The surface our binder covers on ribosome-recycling factor, here from the Terrabacteria group, runs from the end of a helix, across a small, mostly nonpolar patch, and onto strands and loops dotted with serines and charged side chains. The binder is a 69-residue minibinder with three helices.

Here is the target: MDALVIEAKGKMEKSIASFQNALSRLRSGRANPAILSGIQCDYYGDKMDITSLSSISMPEPRQLLVRPYSREDLKTIAAAISAANLGINPQVEADAIRLIVPPLTEEIRKDIAKQAKGLAEEAKVSVRNIRRDVLDLLKEDDSMSDDYKDRVEEDVQKVVEETNKTIETILAEKQKEIMTI

And here is the starting design: QILTLEEFYEKGEKMHRKAGMPEEFIKLKEKEKEVMKKIEKEGVSEEYREELDKLDDKSKEIHQKKKQQ

Computed backbone of the complex, before any changes:
């Protein structure tokens, strides 16, 4: 495999990784401790992020459990969560706060699936640009034989096709996940 | 904007270091992150829930000692 093809493949793999990272940031309907990030409470006159005063876990797929490090902070943290207007009514227990995350509506699921498709299209554009960069290098270099340029172009096109197929597989799996959770 | 688990714990580590939490606490939170990543990939189990409970107990002890100093 030619060095130009290997380099292009490496760049396309980075495009896939960026696409997967972007997909992981979409709402999924699963409880995610990050929904509580940035919620602050008054703590002895100072604003404190509740994630510094508690551990947050996922005992169930749509449930968060907030365990204050000090039980005396329980009511203060619960009040901060309530004030954040997450659409979740916190259940205050003896030493923890339980949050039940409602499932996504069908309308929201369709919107998130559309966003996922848009991210896949952006990844395909990136792959196309990488192919174009290789073809431009081949066009500019007169020291390369025509047979060599044809082989590189053919090999890059195979990598593009494989990469786009991988993108479509990842998209289909994500869209299925969005519709079932 | 929704953070990944990795980003959530990275932000948390910065806050805990600013608050002067000891390295022992930082290591406990790192272990907690690894269990949470397994839950994200594999789902919840009684084993993972018990591990989180143990880590939480130790974290509370360290936090309470720091608060009393």
């Amino acid at each position: 495999m030619d060095a130009l093809v290997i380099e292009a493949k490496g760049k396309m793999e980075k495009s896939i990784a960026s696409f997967q990272n972007a997909l992981s940031r979409l709402r999924s309907g699963r409880a995610n401790p990050a929904i509580l990030s940035g919620i602050q409470c008054d703590y002895y006159g100072d604003k404190m992020d509740i994630t510094s005063l508690s551990s947050i876990s996922m005992p169930e797929p749509r449930q968060l459990l907030v365990r204050p490090y000090s039980r005396e902070d329980l009511k203060t943290i619960a009040a901060a969560i309530s004030a954040a207007n997450l659409g979740i009514n916190p259940q205050v227990e003896a030493d923890a706060i339980r949050l039940i995350v409602p499932p996504l509506t069908e309308e929201i699921r369709k919107d998130i699936a559309k966003q996922a498709k848009g991210l896949a299209e952006e990844a395909k554009v990136s792959v196309r640009n990488i192919r174009r960069d290789v073809l431009d290098l081949l066009k500019e270099d007169d020291s390369m034989s025509d047979d060599y340029k044809d082989r590189v172009e053919e090999d890059v096109q195979k990598v593009v096709e494989e990469t786009n197929k991988t993108i479509e597989t990842i998209l289909a799996e994500k869209q299925k996940e969005i519709m079932t959770i | 904007q929704i953070l990944t688990l990795e980003e959530f714990y990275e932000k948390g580590e910065k806050m805990h270091r600013k608050a002067g939490m000891p390295e022992e606490f930082i290591k406990l939170k790192e272990k907690e992150k690894e269990v949470m990543k397994k839950i994200e990939k594999e789902g919840v189990s009684e084993e993972y829930r018990e591990e989180l409970d143990k880590l939480d107990d130790k974290s509370k002890e360290i936090h309470q000692k720091k608060k009393q100093q």

Every structure and outcome we discuss is a computed prediction, and none comes from a binding measurement.

At the outset, the binder's first helix lies against target Pro33 and Ala34, its second stretches from target Tyr69 to Met58, and its third passes target Arg67, Tyr69 and Glu72. Each mutant is made from, and compared with, the best design so far, which we call the current lead.

We begin with Lys67His, and predicted binding is essentially unchanged. The lysine, near the end of the binder's third helix, hydrogen-bonds to target Tyr43 and forms a salt bridge with target Glu72. Histidine keeps no lasting contact, which suggests that those interactions contribute little. The starting design remains the current lead.

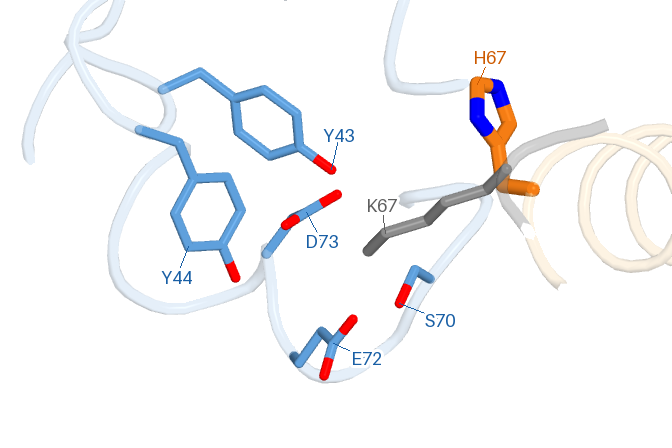
Lys67His near target Tyr43 and Glu72, with the old side chain gray, the new one orange and target residues blue. These views use one predicted model apiece and draw its polar contacts as dashes; the text follows the consensus of the predictions, so the two can differ.

With Phe8Trp, the modelled interface deteriorates sharply. The phenylalanine projects from the first helix onto target Pro33, Ala34 and Thr51, whereas the tryptophan mutant cannot be placed reliably on the target. Both residues are aromatic, so the likely difficulty is fitting the larger double ring into the same space.

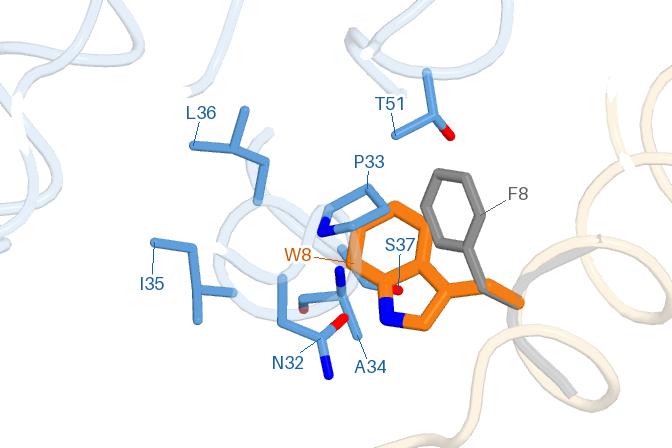
Phe8Trp, laid onto the earlier pose, beside target Pro33, Ala34 and Thr51.

At the same position, Phe8Asp is predicted to diminish binding greatly. Again no dependable binding arrangement emerges. Aspartate is small, so crowding is an unlikely cause. More plausibly, it gives up the ring's packing and brings a charge to a surface poorly suited to one. Phe8 stays.

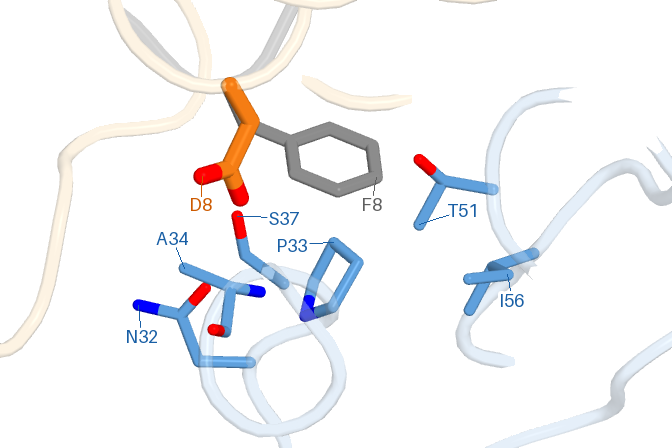
Phe8Asp, superimposed on the earlier pose, with target Pro33, Ala34 and Thr51.

One residue along, Tyr9Val makes the modelled interface deteriorate severely. This first-helix tyrosine only grazes target Ile56, yet with valine the binder's placement becomes uncertain. The contacts do not explain this. Perhaps the tyrosine supports the binder's own fold, or the branched valine suits the helix poorly.

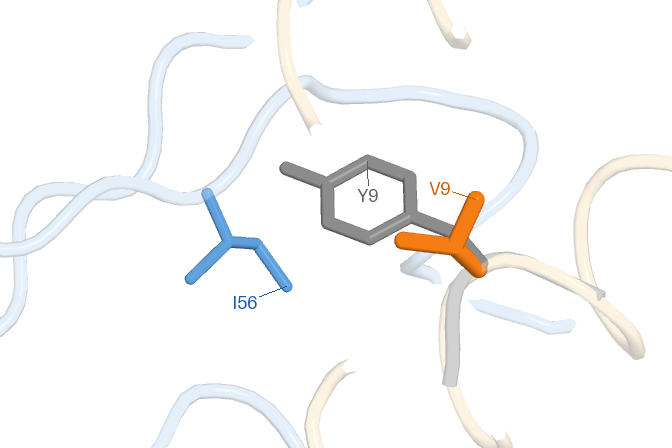
Tyr9Val, overlaid on the earlier pose, near target Ile56.

Glu7Asp is predicted to diminish binding by a wide margin. The glutamate, in the first helix, forms a salt bridge with target Arg25, and the mutant has no well-defined position on the target. Aspartate keeps the charge but is one carbon shorter and less at home in a helix, so reach or helix stability may matter here.

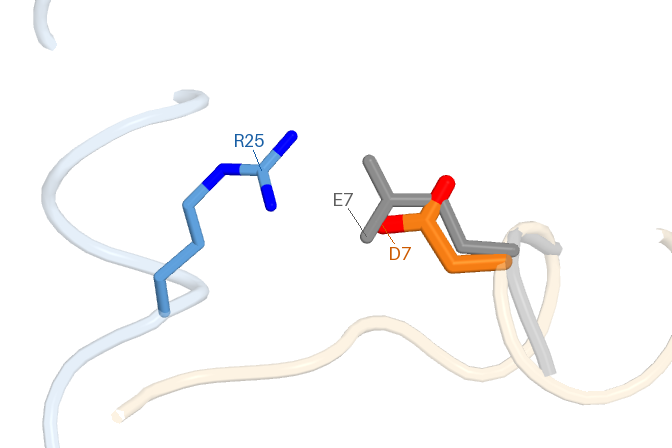
Glu7Asp, laid onto the earlier pose, opposite target Arg25.

Back on the third helix, Lys67Glu is predicted to diminish binding. Where the lysine engages target Tyr43 and Glu72, glutamate leaves the docking in doubt. Recall that histidine loses those contacts at no apparent cost, so the trouble is probably repulsion between the new negative charge and target Glu72. We still hold the starting design.

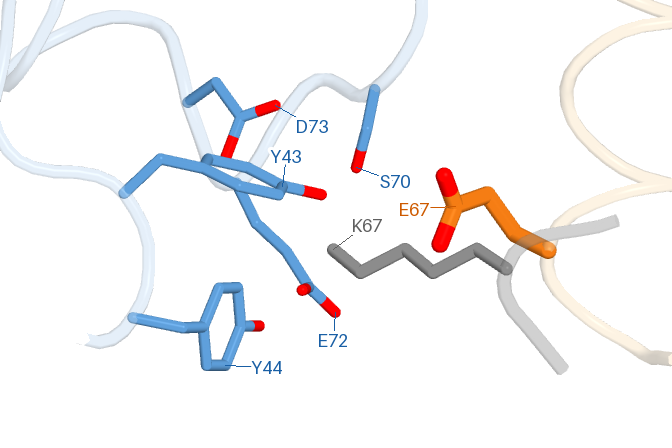
Lys67Glu with target Tyr43, Glu72 and Asp73.

With Ile2Leu, the modelled interface improves greatly. In the binder's N-terminal loop, isoleucine rests against target Asn32. Leucine keeps that contact, reaches target Ile35 as well, and makes a backbone-to-backbone hydrogen bond with target Arg25. Moving the side chain's branch point outward may let the two backbones approach each other.

Elsewhere, binder Met15 gains packing against target Ser52, while binder Leu3 loses its packing on target Ala34 and binder Gln64 its hydrogen bond to the backbone of target Tyr69. This mutant becomes the current lead.

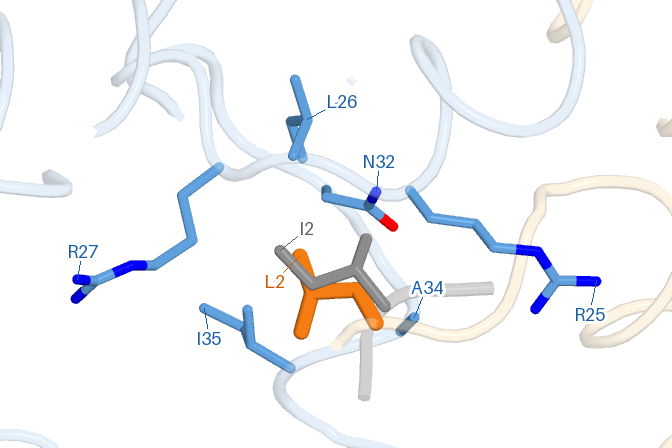
Ile2Leu among target Arg25, Asn32 and Ile35.

Glu40Arg leaves predicted binding about where it is. The glutamate, in the second helix, only brushes target Arg30, and the arginine mutant makes a hydrogen bond to that residue involving the backbone. Since even a charge reversal matters so little, this side chain seems peripheral. We do not keep the substitution.

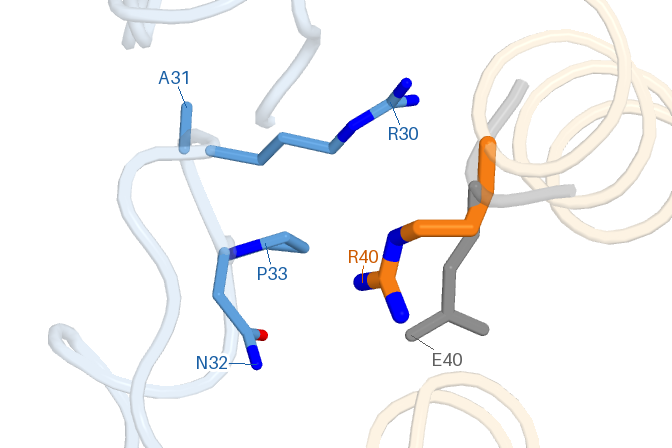
Glu40Arg near target Arg30, Ala31 and Asn32.

Under Lys60Glu, the modelled interface deteriorates badly. The lysine, in the third helix, lies against target Tyr69, and with glutamate there is no trustworthy model of the complex. An aromatic ring generally welcomes lysine's long carbon chain and positive charge, so a shorter, negative side chain is presumably a poor replacement.

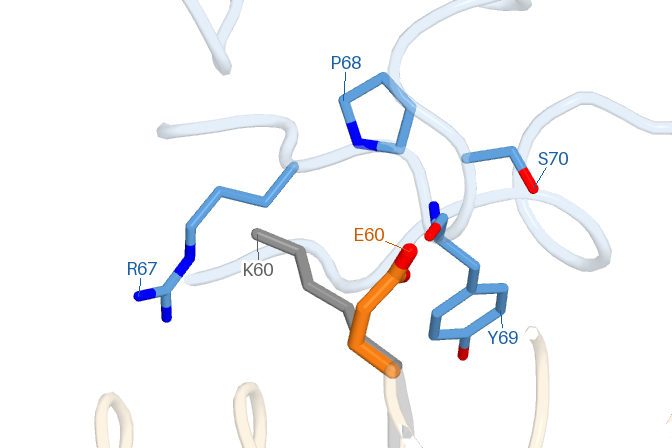
Lys60Glu, superimposed on the earlier pose, beside target Arg67 and Tyr69.

Leu3Trp is predicted to diminish binding steeply. In the current lead, this loop leucine only skims target Asn32, Ala34 and Ser37, and the tryptophan mutant finds no convincing placement. Losing such light contacts hardly accounts for that, although the bulky ring might disturb the loop that seats binder Leu2.

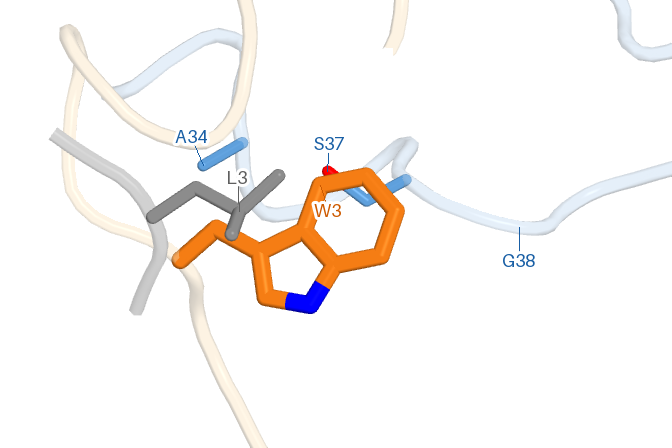
Leu3Trp alongside target Ala34, Ser37 and Gly38.

Now take Leu5Phe, where the modelled interface deteriorates greatly. The first-helix leucine sits on target Pro33. Phenylalanine keeps that contact and adds target Met58, and binder Lys11 gains a salt bridge to target Asp49. These gains do not explain the outcome, though the ring could be straining the surrounding packing. A design can touch more of its target and still fare worse.

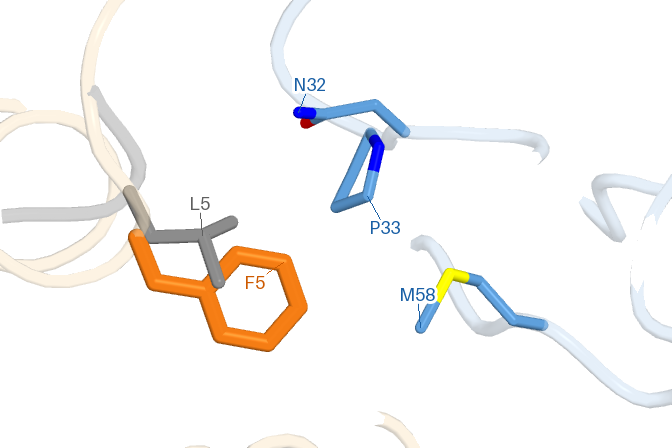
Leu5Phe with target Pro33 and Met58.

Met15Lys is predicted to diminish binding strongly. The methionine, farther along the first helix, lies across target Asp49 and Ser52. Lysine still packs against Asp49 and adds a salt bridge to it, but leaves Ser52, and binder Lys11 loses its hydrogen bond to target Ser37. The new ion pair apparently cannot repay those losses.

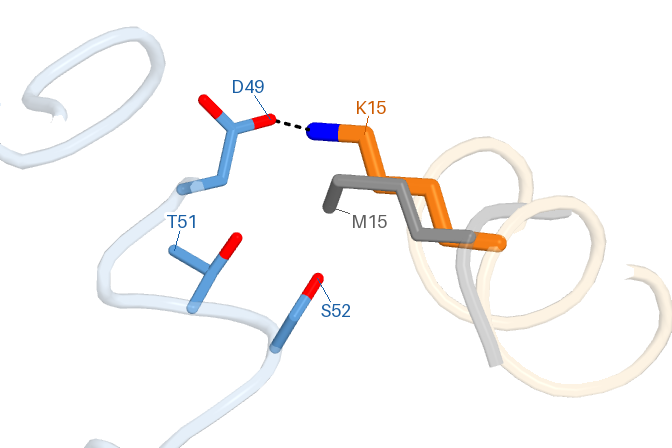
Met15Lys facing target Asp49, Thr51 and Ser52.

With Met15Gln, the modelled interface holds about level. Glutamine keeps the packing on both target Asp49 and Ser52 and hydrogen-bonds to Asp49. Binder His16 gains a hydrogen bond to the backbone of target Ser52, while binder Arg49 loses its salt bridge to target Glu60. The position seems to accept a neutral side chain that spans both partners. The current lead keeps its methionine.

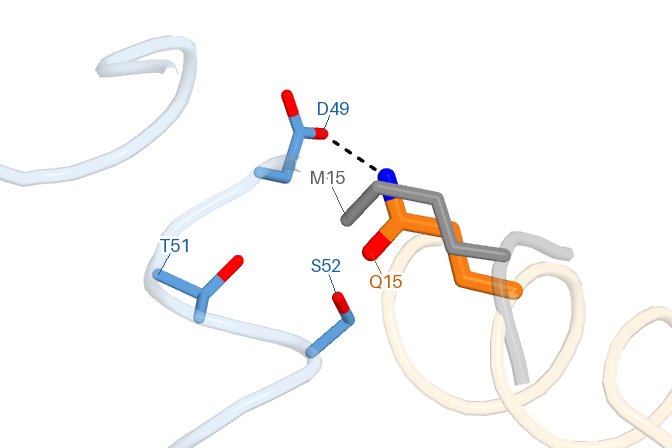
Met15Gln facing target Asp49, Thr51 and Ser52.

Glu32Arg causes the modelled interface to deteriorate sharply. The second-helix glutamate has only glancing contact with target Ser55 and Ile56. Arginine instead packs against target Arg132 and forms salt bridges with target Asp133 and Asp136, and the binder shifts. Binder Met15 leaves target Ser52, and binder Met36 leaves target Pro33 and Ser57. It looks as though a competing acidic patch draws the binder out of position.

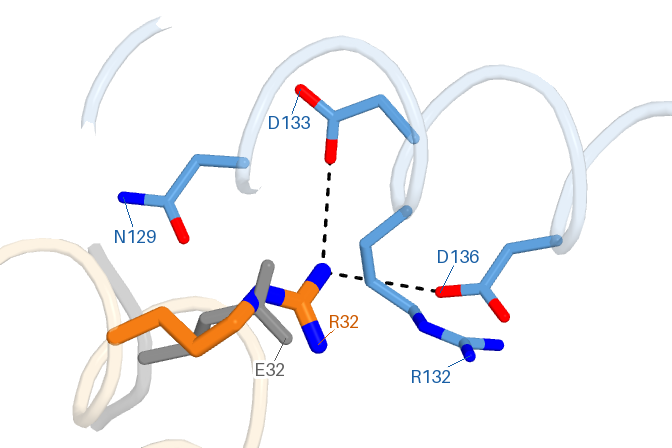
Glu32Arg, with the old binder laid onto the new pose, near target Arg132, Asp133 and Asp136.

Arg49Met is predicted to diminish binding severely. From the third helix, the arginine hydrogen-bonds to the backbone of target Pro59 and pairs with target Glu60. Methionine can do neither, and the mutant's position is unresolved. Because Met15Gln loses the salt bridge with little net effect, the backbone hydrogen bond may be an important part of what arginine offers.

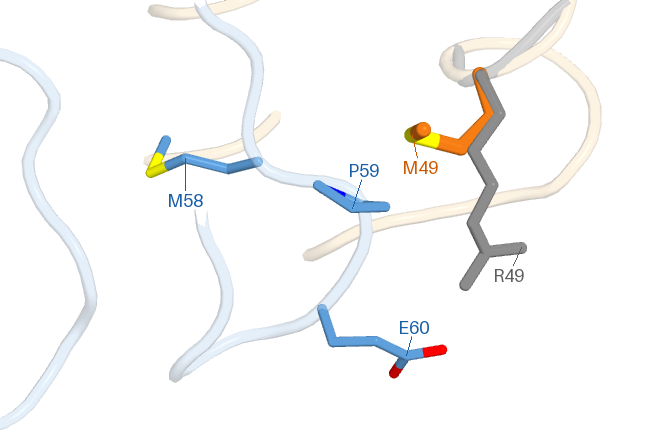
Arg49Met, overlaid on the earlier pose, by target Met58, Pro59 and Glu60.

On the same helix, Leu52Gln is predicted to boost binding. Leucine scarcely meets target Ser57 and Arg67, whereas glutamine packs against Ser57 and hydrogen-bonds to the backbone of target Met58. Its amide probably satisfies a polar group to which leucine has nothing to offer.

Other contacts adjust too. Binder Lys29 gains a hydrogen bond to target Ser55, binder Asp56 trades its hydrogen bond to that serine for packing, and binder Val44 moves from target Pro59 to Pro61. This mutant, which also carries Ile2Leu, becomes the current lead.

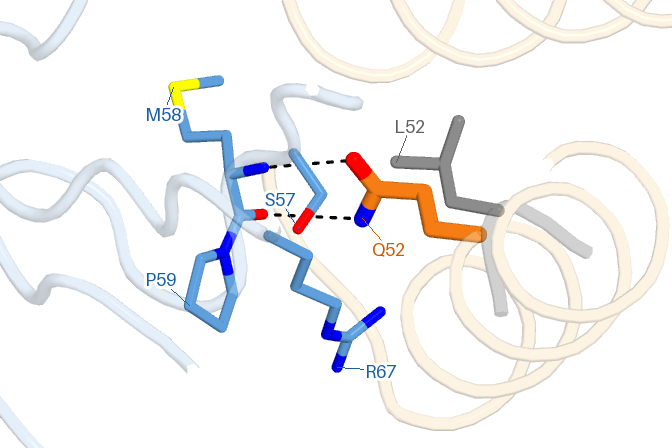
Leu52Gln beside target Ser57, Met58 and Arg67.

When Phe8Asp is made in this new background, the modelled interface again deteriorates greatly. The phenylalanine now covers target Pro33, Ala34, Ser37 and Thr51, while aspartate hardly reaches the first three. Binder Leu5 also comes off target Pro33, and binder Lys29 loses its hydrogen bond to target Ser55. The ring appears to steady contacts well beyond its own, and we keep it.

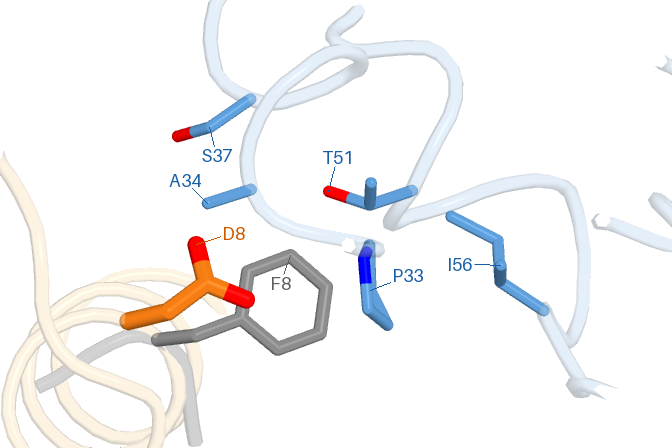
Phe8Asp with target Pro33, Ala34, Ser37 and Thr51.

The best design overall therefore carries Ile2Leu and Leu52Gln. Its interface is modelled with confidence, and it is predicted to bind far better than the starting design.

Here is its sequence: QLLTLEEFYEKGEKMHRKAGMPEEFIKLKEKEKEVMKKIEKEGVSEEYREEQDKLDDKSKEIHQKKKQQ

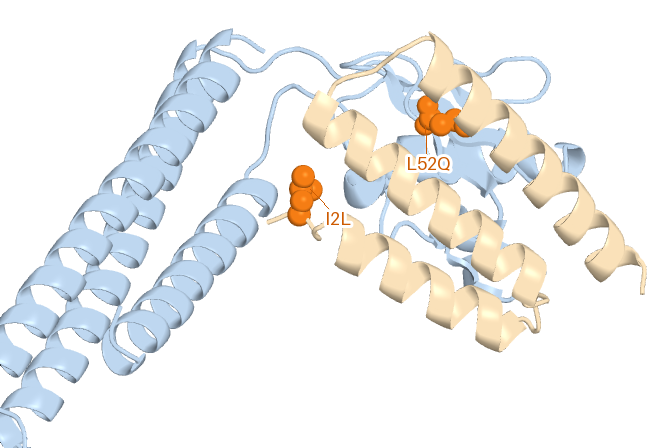
The whole final complex, with the target pale blue, the binder pale orange and the side chains from Ile2Leu and Leu52Gln as orange spheres.

So what does this target want from a binder? Around target Pro33, Ala34 and Ile35, the predictions favor closely fitted nonpolar side chains: leucine at binder positions 2 and 5, and phenylalanine at 8. Nearby, they favor glutamate at binder position 7 to reach target Arg25, and a long, neutral methionine or glutamine at 15 to span target Asp49 and Ser52. Binder Tyr9 is worth keeping despite its faint contact.

Along target Ser57 to Glu60, they favor polar side chains that can hydrogen-bond to the backbone, namely binder Arg49 and Gln52, and against target Tyr69 they favor keeping binder Lys60. Binder position 40 tolerates arginine, and 67 tolerates histidine.

The things to avoid in the binder, by these predictions, are bulkier aromatics at positions 3, 5 and 8, aspartate at 7 or 8, negative charge at 60 or 67, and positive charge at 15 or 32, where new salt bridges come at the expense of contacts the binder already has.